The starting design was a 63-residue minibinder that laid its first helix against a DinB family protein from Actinomycetes, with its second helix adding a little contact at the edge.

Target sequence: MSEHNWTAPQAQRVAINFSGGERAVLENMLDWQRDTLMMKCAGLNAAELKRTPLDHTGISLLGLVRHLADVELFWFRFNLDGEQVPGYYHTMERPDACFEGVAQADAGTDFANFTESVTISRQRASAHELDDQFPFPFGKGNSTLRWIYVHVIQEYARHNGHADLLREKIDGTTGE

Starting binder sequence: MTYEEKRKLFKKLKYDYQMASFFFFHDGYYFDPDINKEAKEFYKEAEKAYNELVEKYPELLEE

Predicted structure:
Amino acid sequence: MSEHNWTAPQAQRVAINFSGGERAVLENMLDWQRDTLMMKCAGLNAAELKRTPLDHTGISLLGLVRHLADVELFWFRFNLDGEQVPGYYHTMERPDACFEGVAQADAGTDFANFTESVTISRQRASAHELDDQFPFPFGKGNSTLRWIYVHVIQEYARHNGHADLLREKIDGTTGE
Amino acid sequence: MTYEEKRKLFKKLKYDYQMASFFFFHDGYYFDPDINKEAKEFYKEAEKAYNELVEKYPELLEE
Repeated sequence: MSEHNWTAPQAQRVAINFSGGERAVLENMLDWQRDTLMMKCAGLNAAELKRTPLDHTGISLLGLVRHLADVELFWFRFNLDGEQVPGYYHTMERPDACFEGVAQADAGTDFANFTESVTISRQRASAHELDDQFPFPFGKGNSTLRWIYVHVIQEYARHNGHADLLREKIDGTTGE
Repeated sequence: MTYEEKRKLFKKLKYDYQMASFFFFHDGYYFDPDINKEAKEFYKEAEKAYNELVEKYPELLEE
């Protein structure tokens, strides 16, 4: 039914920018992380992307794609611009829907959502300077766009570690 | 409150609740124990305030 010989698109990482200015380095590293997630999914079919092969976890590669689409929206639209839109998957009724909804998900739609979320993130970030300040959601003080870049990079780095292990369990592919 | 004041408050409380929910369930563990405690308390407060408003004025859910 949902199997139309679809596989996750091939992906290549951007070249690392070792020596650019601060903003260029942050943008480059975030793109490198985004590309890495796509590389870890590349060539797998929907059933493979939905597997949860790590003991005692409900984490799948497709779940990570869904989760990071919401992370992008939360930081670059909710927090950065105060935009009041629904999450791609997260709701107050189902806060873990990114992972819990994977069994019924359409992988093509989820990858399109991720691509859209990244595109919008770039567009919204381009309107701000690194030192621009935004209210931190539940604490004292403000975050900056600089901090948002660092934090979203942190999110990707941790989850790409998960993706490495998931891919290896699925088909034996290793590497970062 | 006027209808416009109710709408403004609804939008604020919905935004706070959605943000707090995402943080508490997905991002809280990236932060210090003190920030995690604040996130949990904010989530509980935002949930309560949102639920009380929509219980009192259910028409707000219809847009």

At the center, binder Phe22 rested against target Asp70, Val71, Phe74 and His90, and binder Phe23 against target Phe74, Trp75 and the loop from Phe136 to Phe138. To one side, binder Tyr15 and Gln18 met the target around Phe78; to the other, binder Tyr30 and Phe31 met it around His151.

All structures and effects described here came from a structure prediction model, and binding was never measured. Each candidate was built from and compared with the parent sequence, the best design up to that point.

The first candidate changed binder lysine 11 to tyrosine and tyrosine 30 to isoleucine, and the predicted effect was neutral. Position 11 still only grazed target Gln84. Ile30 gave up the tyrosine's contacts with target His151, Gln154, Glu155 and Arg158, including a hydrogen bond to Glu155, which suggests that this ring was dispensable. The parent sequence stayed.

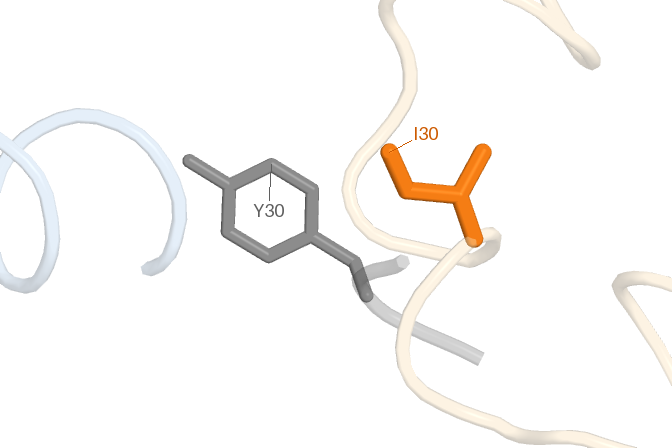
Tyrosine 30 to isoleucine, with the old binder laid onto the new pose, the old side chain gray and the new orange; target residues, blue elsewhere, are too distant to be drawn. Dashes in these pictures mark polar contacts in a single prediction; the discussion ignores those that don't recur across predictions.

Changing phenylalanine 22 to leucine, phenylalanine 23 to tyrosine and phenylalanine 25 to arginine had a negative predicted effect. The original rings had covered target Phe74, Trp75 and Pro95, among others. The new binder could not be placed reliably, so no single substitution could be blamed, and none was kept.

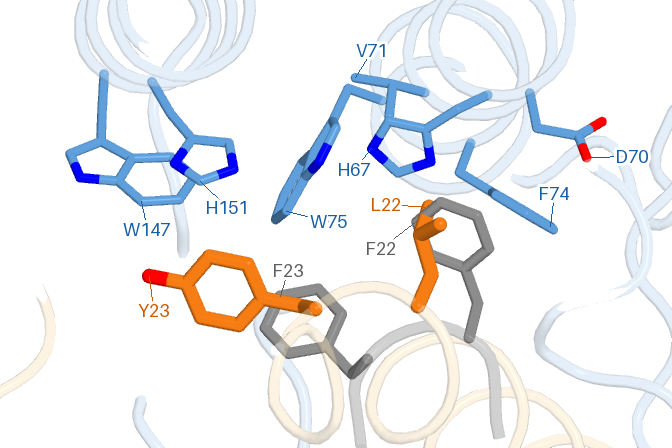
Phenylalanine 22 to leucine and phenylalanine 23 to tyrosine, with target Val71, Phe74 and Trp75.

For lysine 11 to isoleucine, phenylalanine 22 to tyrosine and alanine 39 to tyrosine, the predicted effect was negative. Binder Tyr22 hydrogen-bonded to target Glu155 but left Asp70 and His90, position 39 lost target Phe138, and the binder shifted. The added hydroxyl may have fitted the original site poorly, although the bulk at 39 could also have contributed.

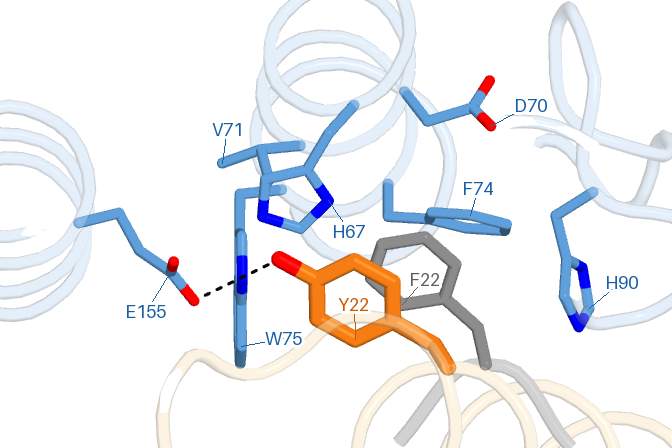
Phenylalanine 22 to tyrosine, with target Val71, Phe74, His90 and Glu155.

Serine 21 to glutamate with phenylalanine 25 to tyrosine gave a negative predicted effect. Both positions kept their target partners, His90 and Pro95 respectively, and Glu21 also reached target Met92. The cost may have lain nearby: the backbone of binder Phe22 lost its hydrogen bond to target His90, and binder Phe23 left target Phe74.

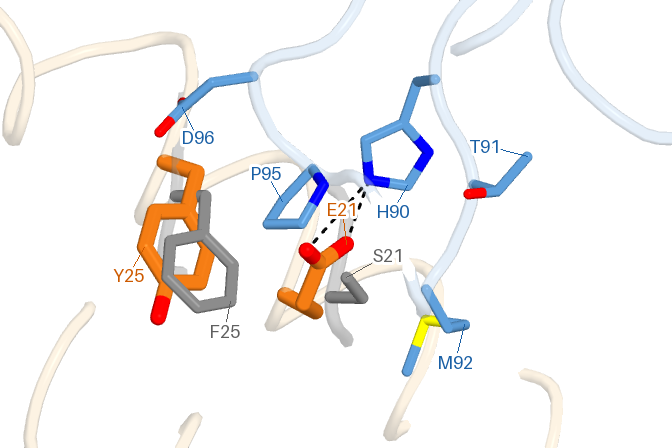
Serine 21 to glutamate and phenylalanine 25 to tyrosine, with target His90, Met92 and Pro95.

Another candidate combined serine 21 to glutamate, phenylalanine 31 to glutamine and isoleucine 35 to valine. Its predicted effect was negative. Glu21 again bonded to target His90, but the binder moved, and neither Gln31 nor Val35 held a contact. A polar amide was probably a poor replacement for a ring lying against target Phe136, Trp147 and His151. The starting design remained the parent sequence.

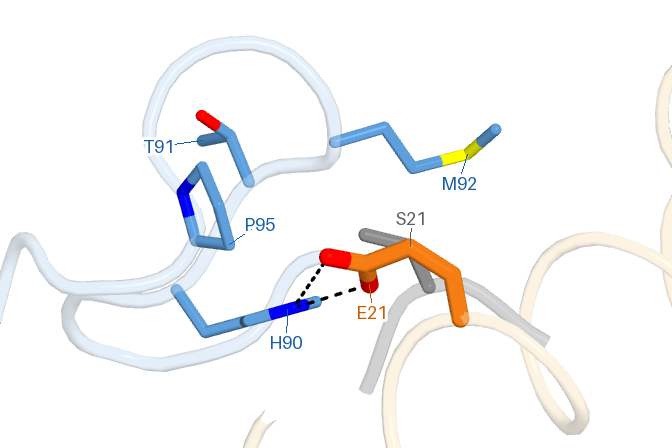
Serine 21 to glutamate, with target His90, Thr91 and Met92.

With methionine 19 to asparagine and aspartate 27 to glutamate, the predicted effect was positive, and both entered the parent sequence. Asn19 kept target Phe74 and exchanged Pro137 for Phe78. Glu27 retained the hydrogen bond to target Trp75 and added one to His151. Its extra methylene plausibly let the carboxylate bridge these side chains, despite the like charge of target Glu155 nearby.

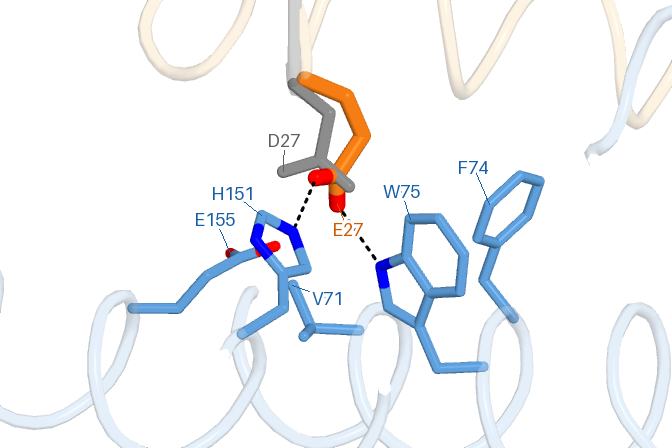
Aspartate 27 to glutamate, with target Trp75, His151 and Glu155.

Next came lysine 11 to tyrosine, phenylalanine 22 to threonine and phenylalanine 23 to histidine, with a strongly negative predicted effect. No dependable placement emerged. Tyr11 had appeared in a neutral candidate, so the likelier cause was putting smaller, more polar side chains against the hydrophobic surface around target Phe74.

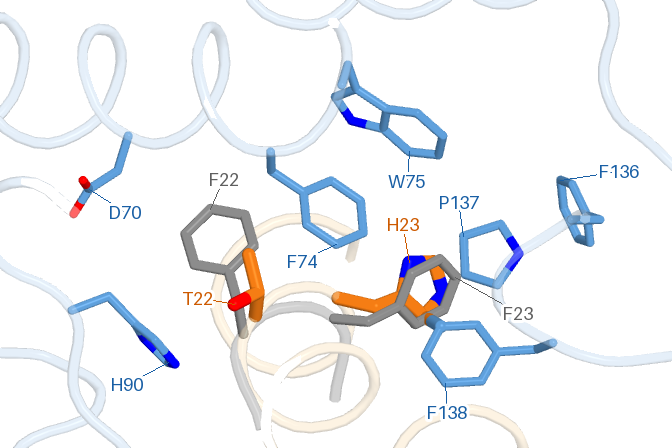
Phenylalanine 22 to threonine and phenylalanine 23 to histidine, with target Phe74, Trp75 and Phe138.

The predicted effect of phenylalanine 22 to leucine, phenylalanine 23 to isoleucine and phenylalanine 25 to leucine was strongly negative. Again the binder's position was uncertain. All the replacements were nonpolar, suggesting that hydrophobicity alone was insufficient and that the size or flat shape of at least one ring mattered.

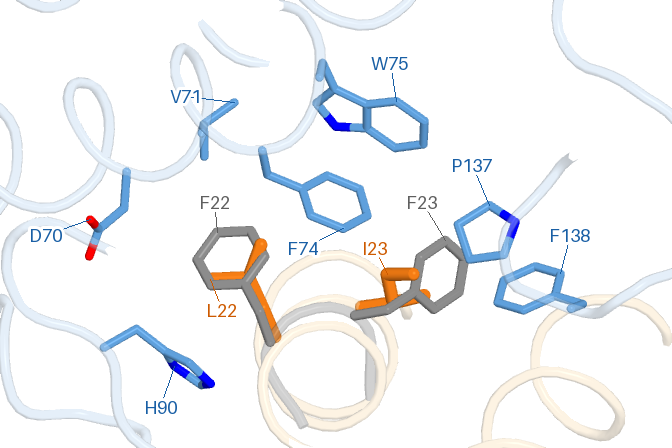
Phenylalanine 22 to leucine and phenylalanine 23 to isoleucine, with target Val71, Phe74 and Trp75.

Tyrosine 15 to methionine, glutamine 18 to tyrosine and tyrosine 30 to leucine together had a positive predicted effect and were carried forward. Met15 extended contact from target Gln84 to Val85 and Pro86. Tyr18 lay against target Pro86, His90 and Met92, trading a hydrogen bond to the backbone of Val85 for bonds to the backbones of Gly87 and His90. Tyrosine may suit this loop by offering both a broad face and a polar tip. Leu30 kept target His151, Glu155 and Arg158.

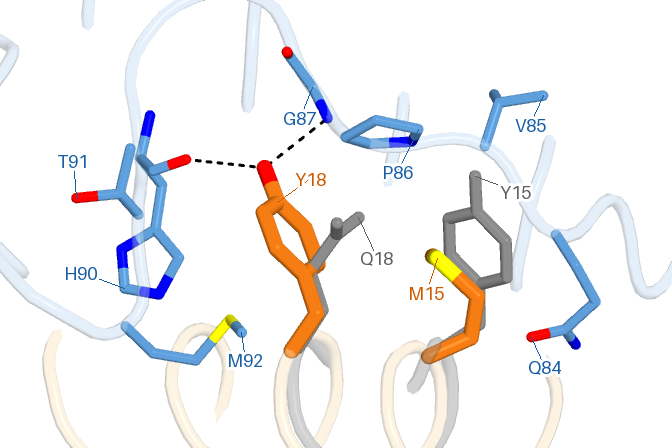
Glutamine 18 to tyrosine and tyrosine 15 to methionine, with target Gln84, Pro86, Gly87 and His90.

A candidate carrying lysine 14 to arginine, histidine 26 to tyrosine and tyrosine 29 to leucine had a strongly negative predicted effect. Tyr26 kept target His67 and Pro95 and gained His90 and Cys98. However, Arg14 loosened from target Met92, Leu29 held no contact, and binder Met15 and Tyr18 both left target Pro86. A local gain may have been paid for farther along the helix.

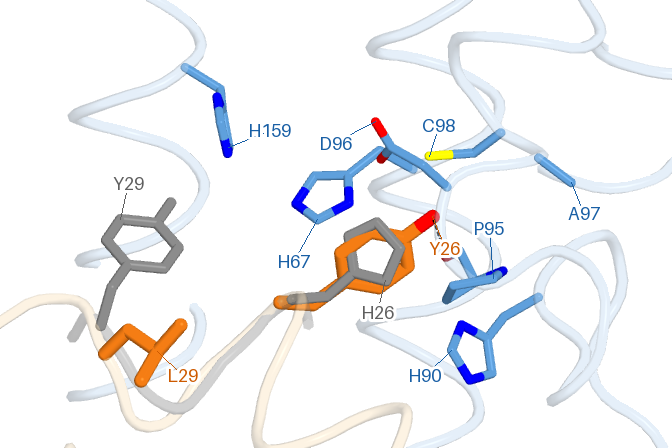
Histidine 26 to tyrosine and tyrosine 29 to leucine, with target His67, His90, Pro95 and Cys98.

For tyrosine 18 to valine, glutamate 27 to aspartate and phenylalanine 31 to lysine, the predicted effect was strongly negative. The complex was too uncertain to yield contacts. Removing the ring from the target loop, shortening the acid and placing a charge at the site by target Trp147 could each have hurt.

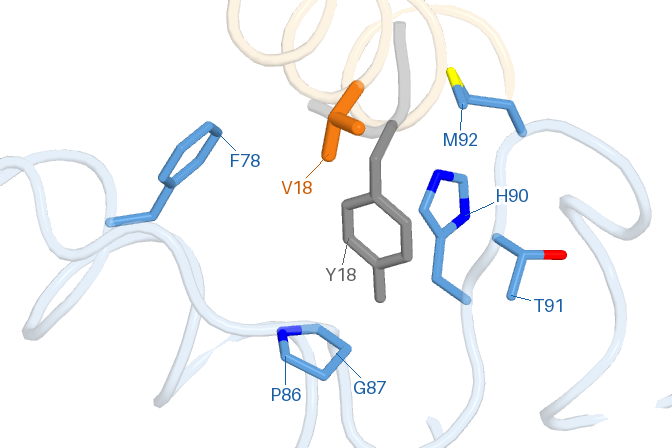
Tyrosine 18 to valine, with target Pro86, Gly87, His90 and Met92.

Changing phenylalanine 25 to histidine, phenylalanine 31 to leucine and aspartate 32 to glycine produced a positive predicted effect and a new parent sequence. His25 stayed on target Pro95, while Leu31 kept target Trp147 and His151 but released Trp75 and Phe136. Position 32, in the binder's loop, had no lasting contact before or after. These contacts did not explain the gain.

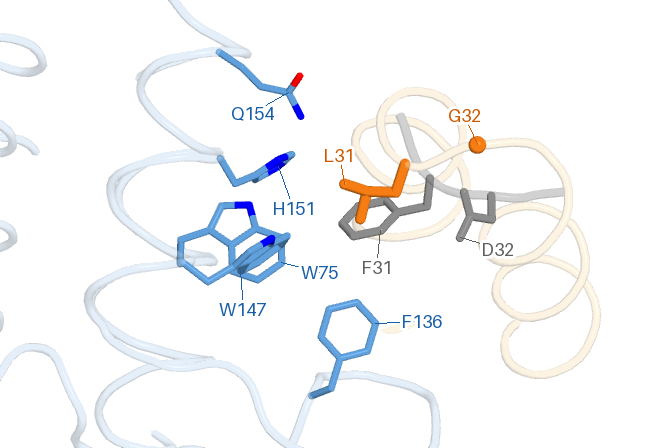
Phenylalanine 31 to leucine and aspartate 32 to glycine, with target Trp75, Phe136, Trp147 and His151.

Lysine 14 to phenylalanine, tyrosine 17 to tryptophan and aspartate 34 to glutamate were together about neutral in predicted effect, and were not kept. Positions 14 and 17 still touched only target Met92, and position 34 remained off the interface. The larger rings apparently found little more to cover.

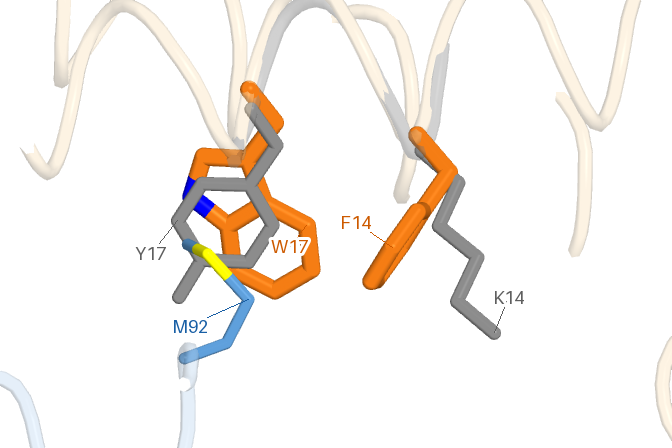
Lysine 14 to phenylalanine and tyrosine 17 to tryptophan, with target Met92.

With tyrosine 17 to glutamate, glutamate 27 to methionine and glutamate 38 to histidine, the predicted effect was negative. Glu17 stayed on target Met92, and His38 engaged target Pro137, Phe138 and Lys140. Met27 lay against target Phe74 and Trp75 but lacked the hydrogen bonds to Trp75 and His151. That loss, along with binder Lys14 and Tyr18 leaving target Met92, may have outweighed the gains.

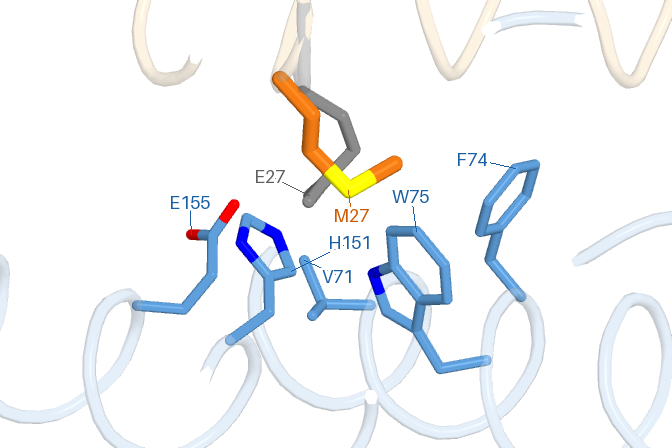
Glutamate 27 to methionine, with target Phe74, Trp75 and His151.

The combination of tyrosine 17 to phenylalanine, asparagine 19 to glutamine and alanine 20 to valine had a strongly negative predicted effect. Positions 17 and 20 kept target Met92 and Phe138, respectively. Gln19 reached target Phe74 and Pro137 but lost asparagine's hydrogen bond to target Gln84, while binder Tyr18 lost target Pro86 and its bond to the His90 backbone. Added bulk may have disturbed the fit to that loop.

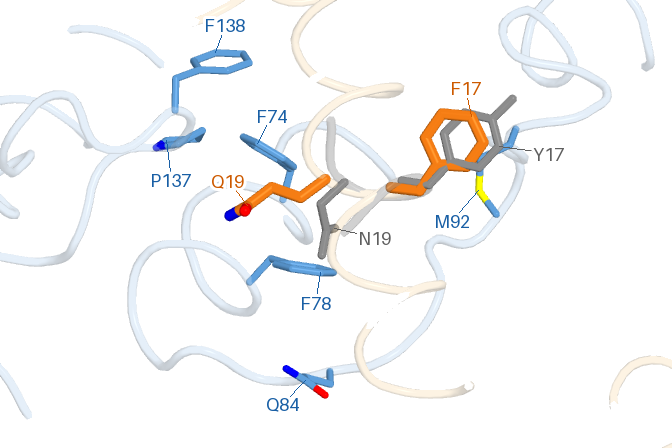
Asparagine 19 to glutamine and tyrosine 17 to phenylalanine, with target Phe74, Phe78, Gln84 and Met92.

Tyrosine 18 to glutamine, histidine 25 to phenylalanine and leucine 30 to phenylalanine gave a negative predicted effect. Phe25 stayed on target Pro95, and Phe30 added target His159. Gln18 retained only target Met92 and made none of the tyrosine's hydrogen bonds, making it the likeliest source of the decline.

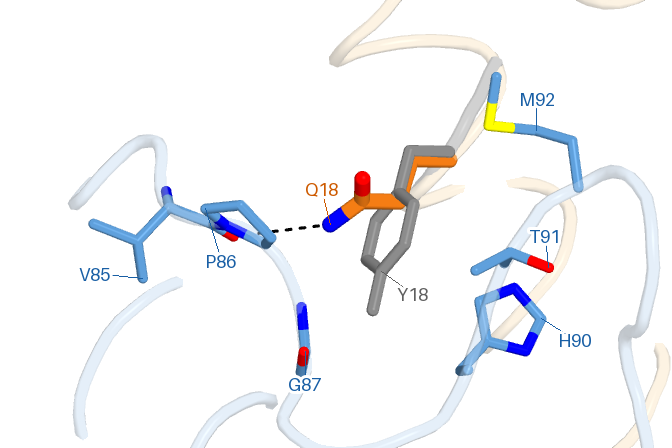
Tyrosine 18 to glutamine, with target Pro86, Gly87, His90 and Met92.

The best design overall was the parent sequence carrying Met15, Tyr18, Asn19, His25, Glu27, Leu30, Leu31 and Gly32. It was predicted to be far better than the start, with a confidently modelled interface.

Final binder sequence: MTYEEKRKLFKKLKMDYYNASFFFHHEGYLLGPDINKEAKEFYKEAEKAYNELVEKYPELLEE

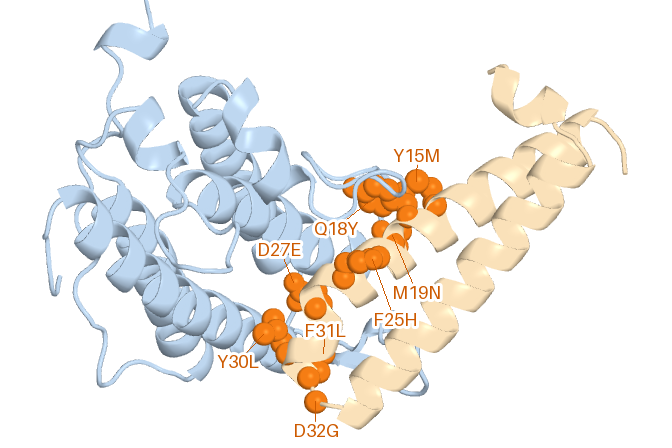
The final complex, with the target pale blue, the binder pale orange and side chains that differ from the start as orange spheres.

Because substitutions always came in groups, preferences at single positions are inferences. The predictions favor phenylalanines at binder positions 22 and 23 around target Phe74, a tyrosine at 18 bonding to the target loop's backbone, and a glutamate at 27 bridging target Trp75 and His151. In support, they favor binder Met15 and Asn19 by target Gln84, small residues at 20 and 21, histidines at 25 and 26 by target Pro95, and leucines at 30 and 31 by target His151. They argue against replacing the central phenylalanines, enlarging positions 19 to 21 or 26, and putting a polar or charged residue at 31. Above all, they disfavor new contacts gained at the expense of the central rings or the hold on the target loop from Gln84 to Met92.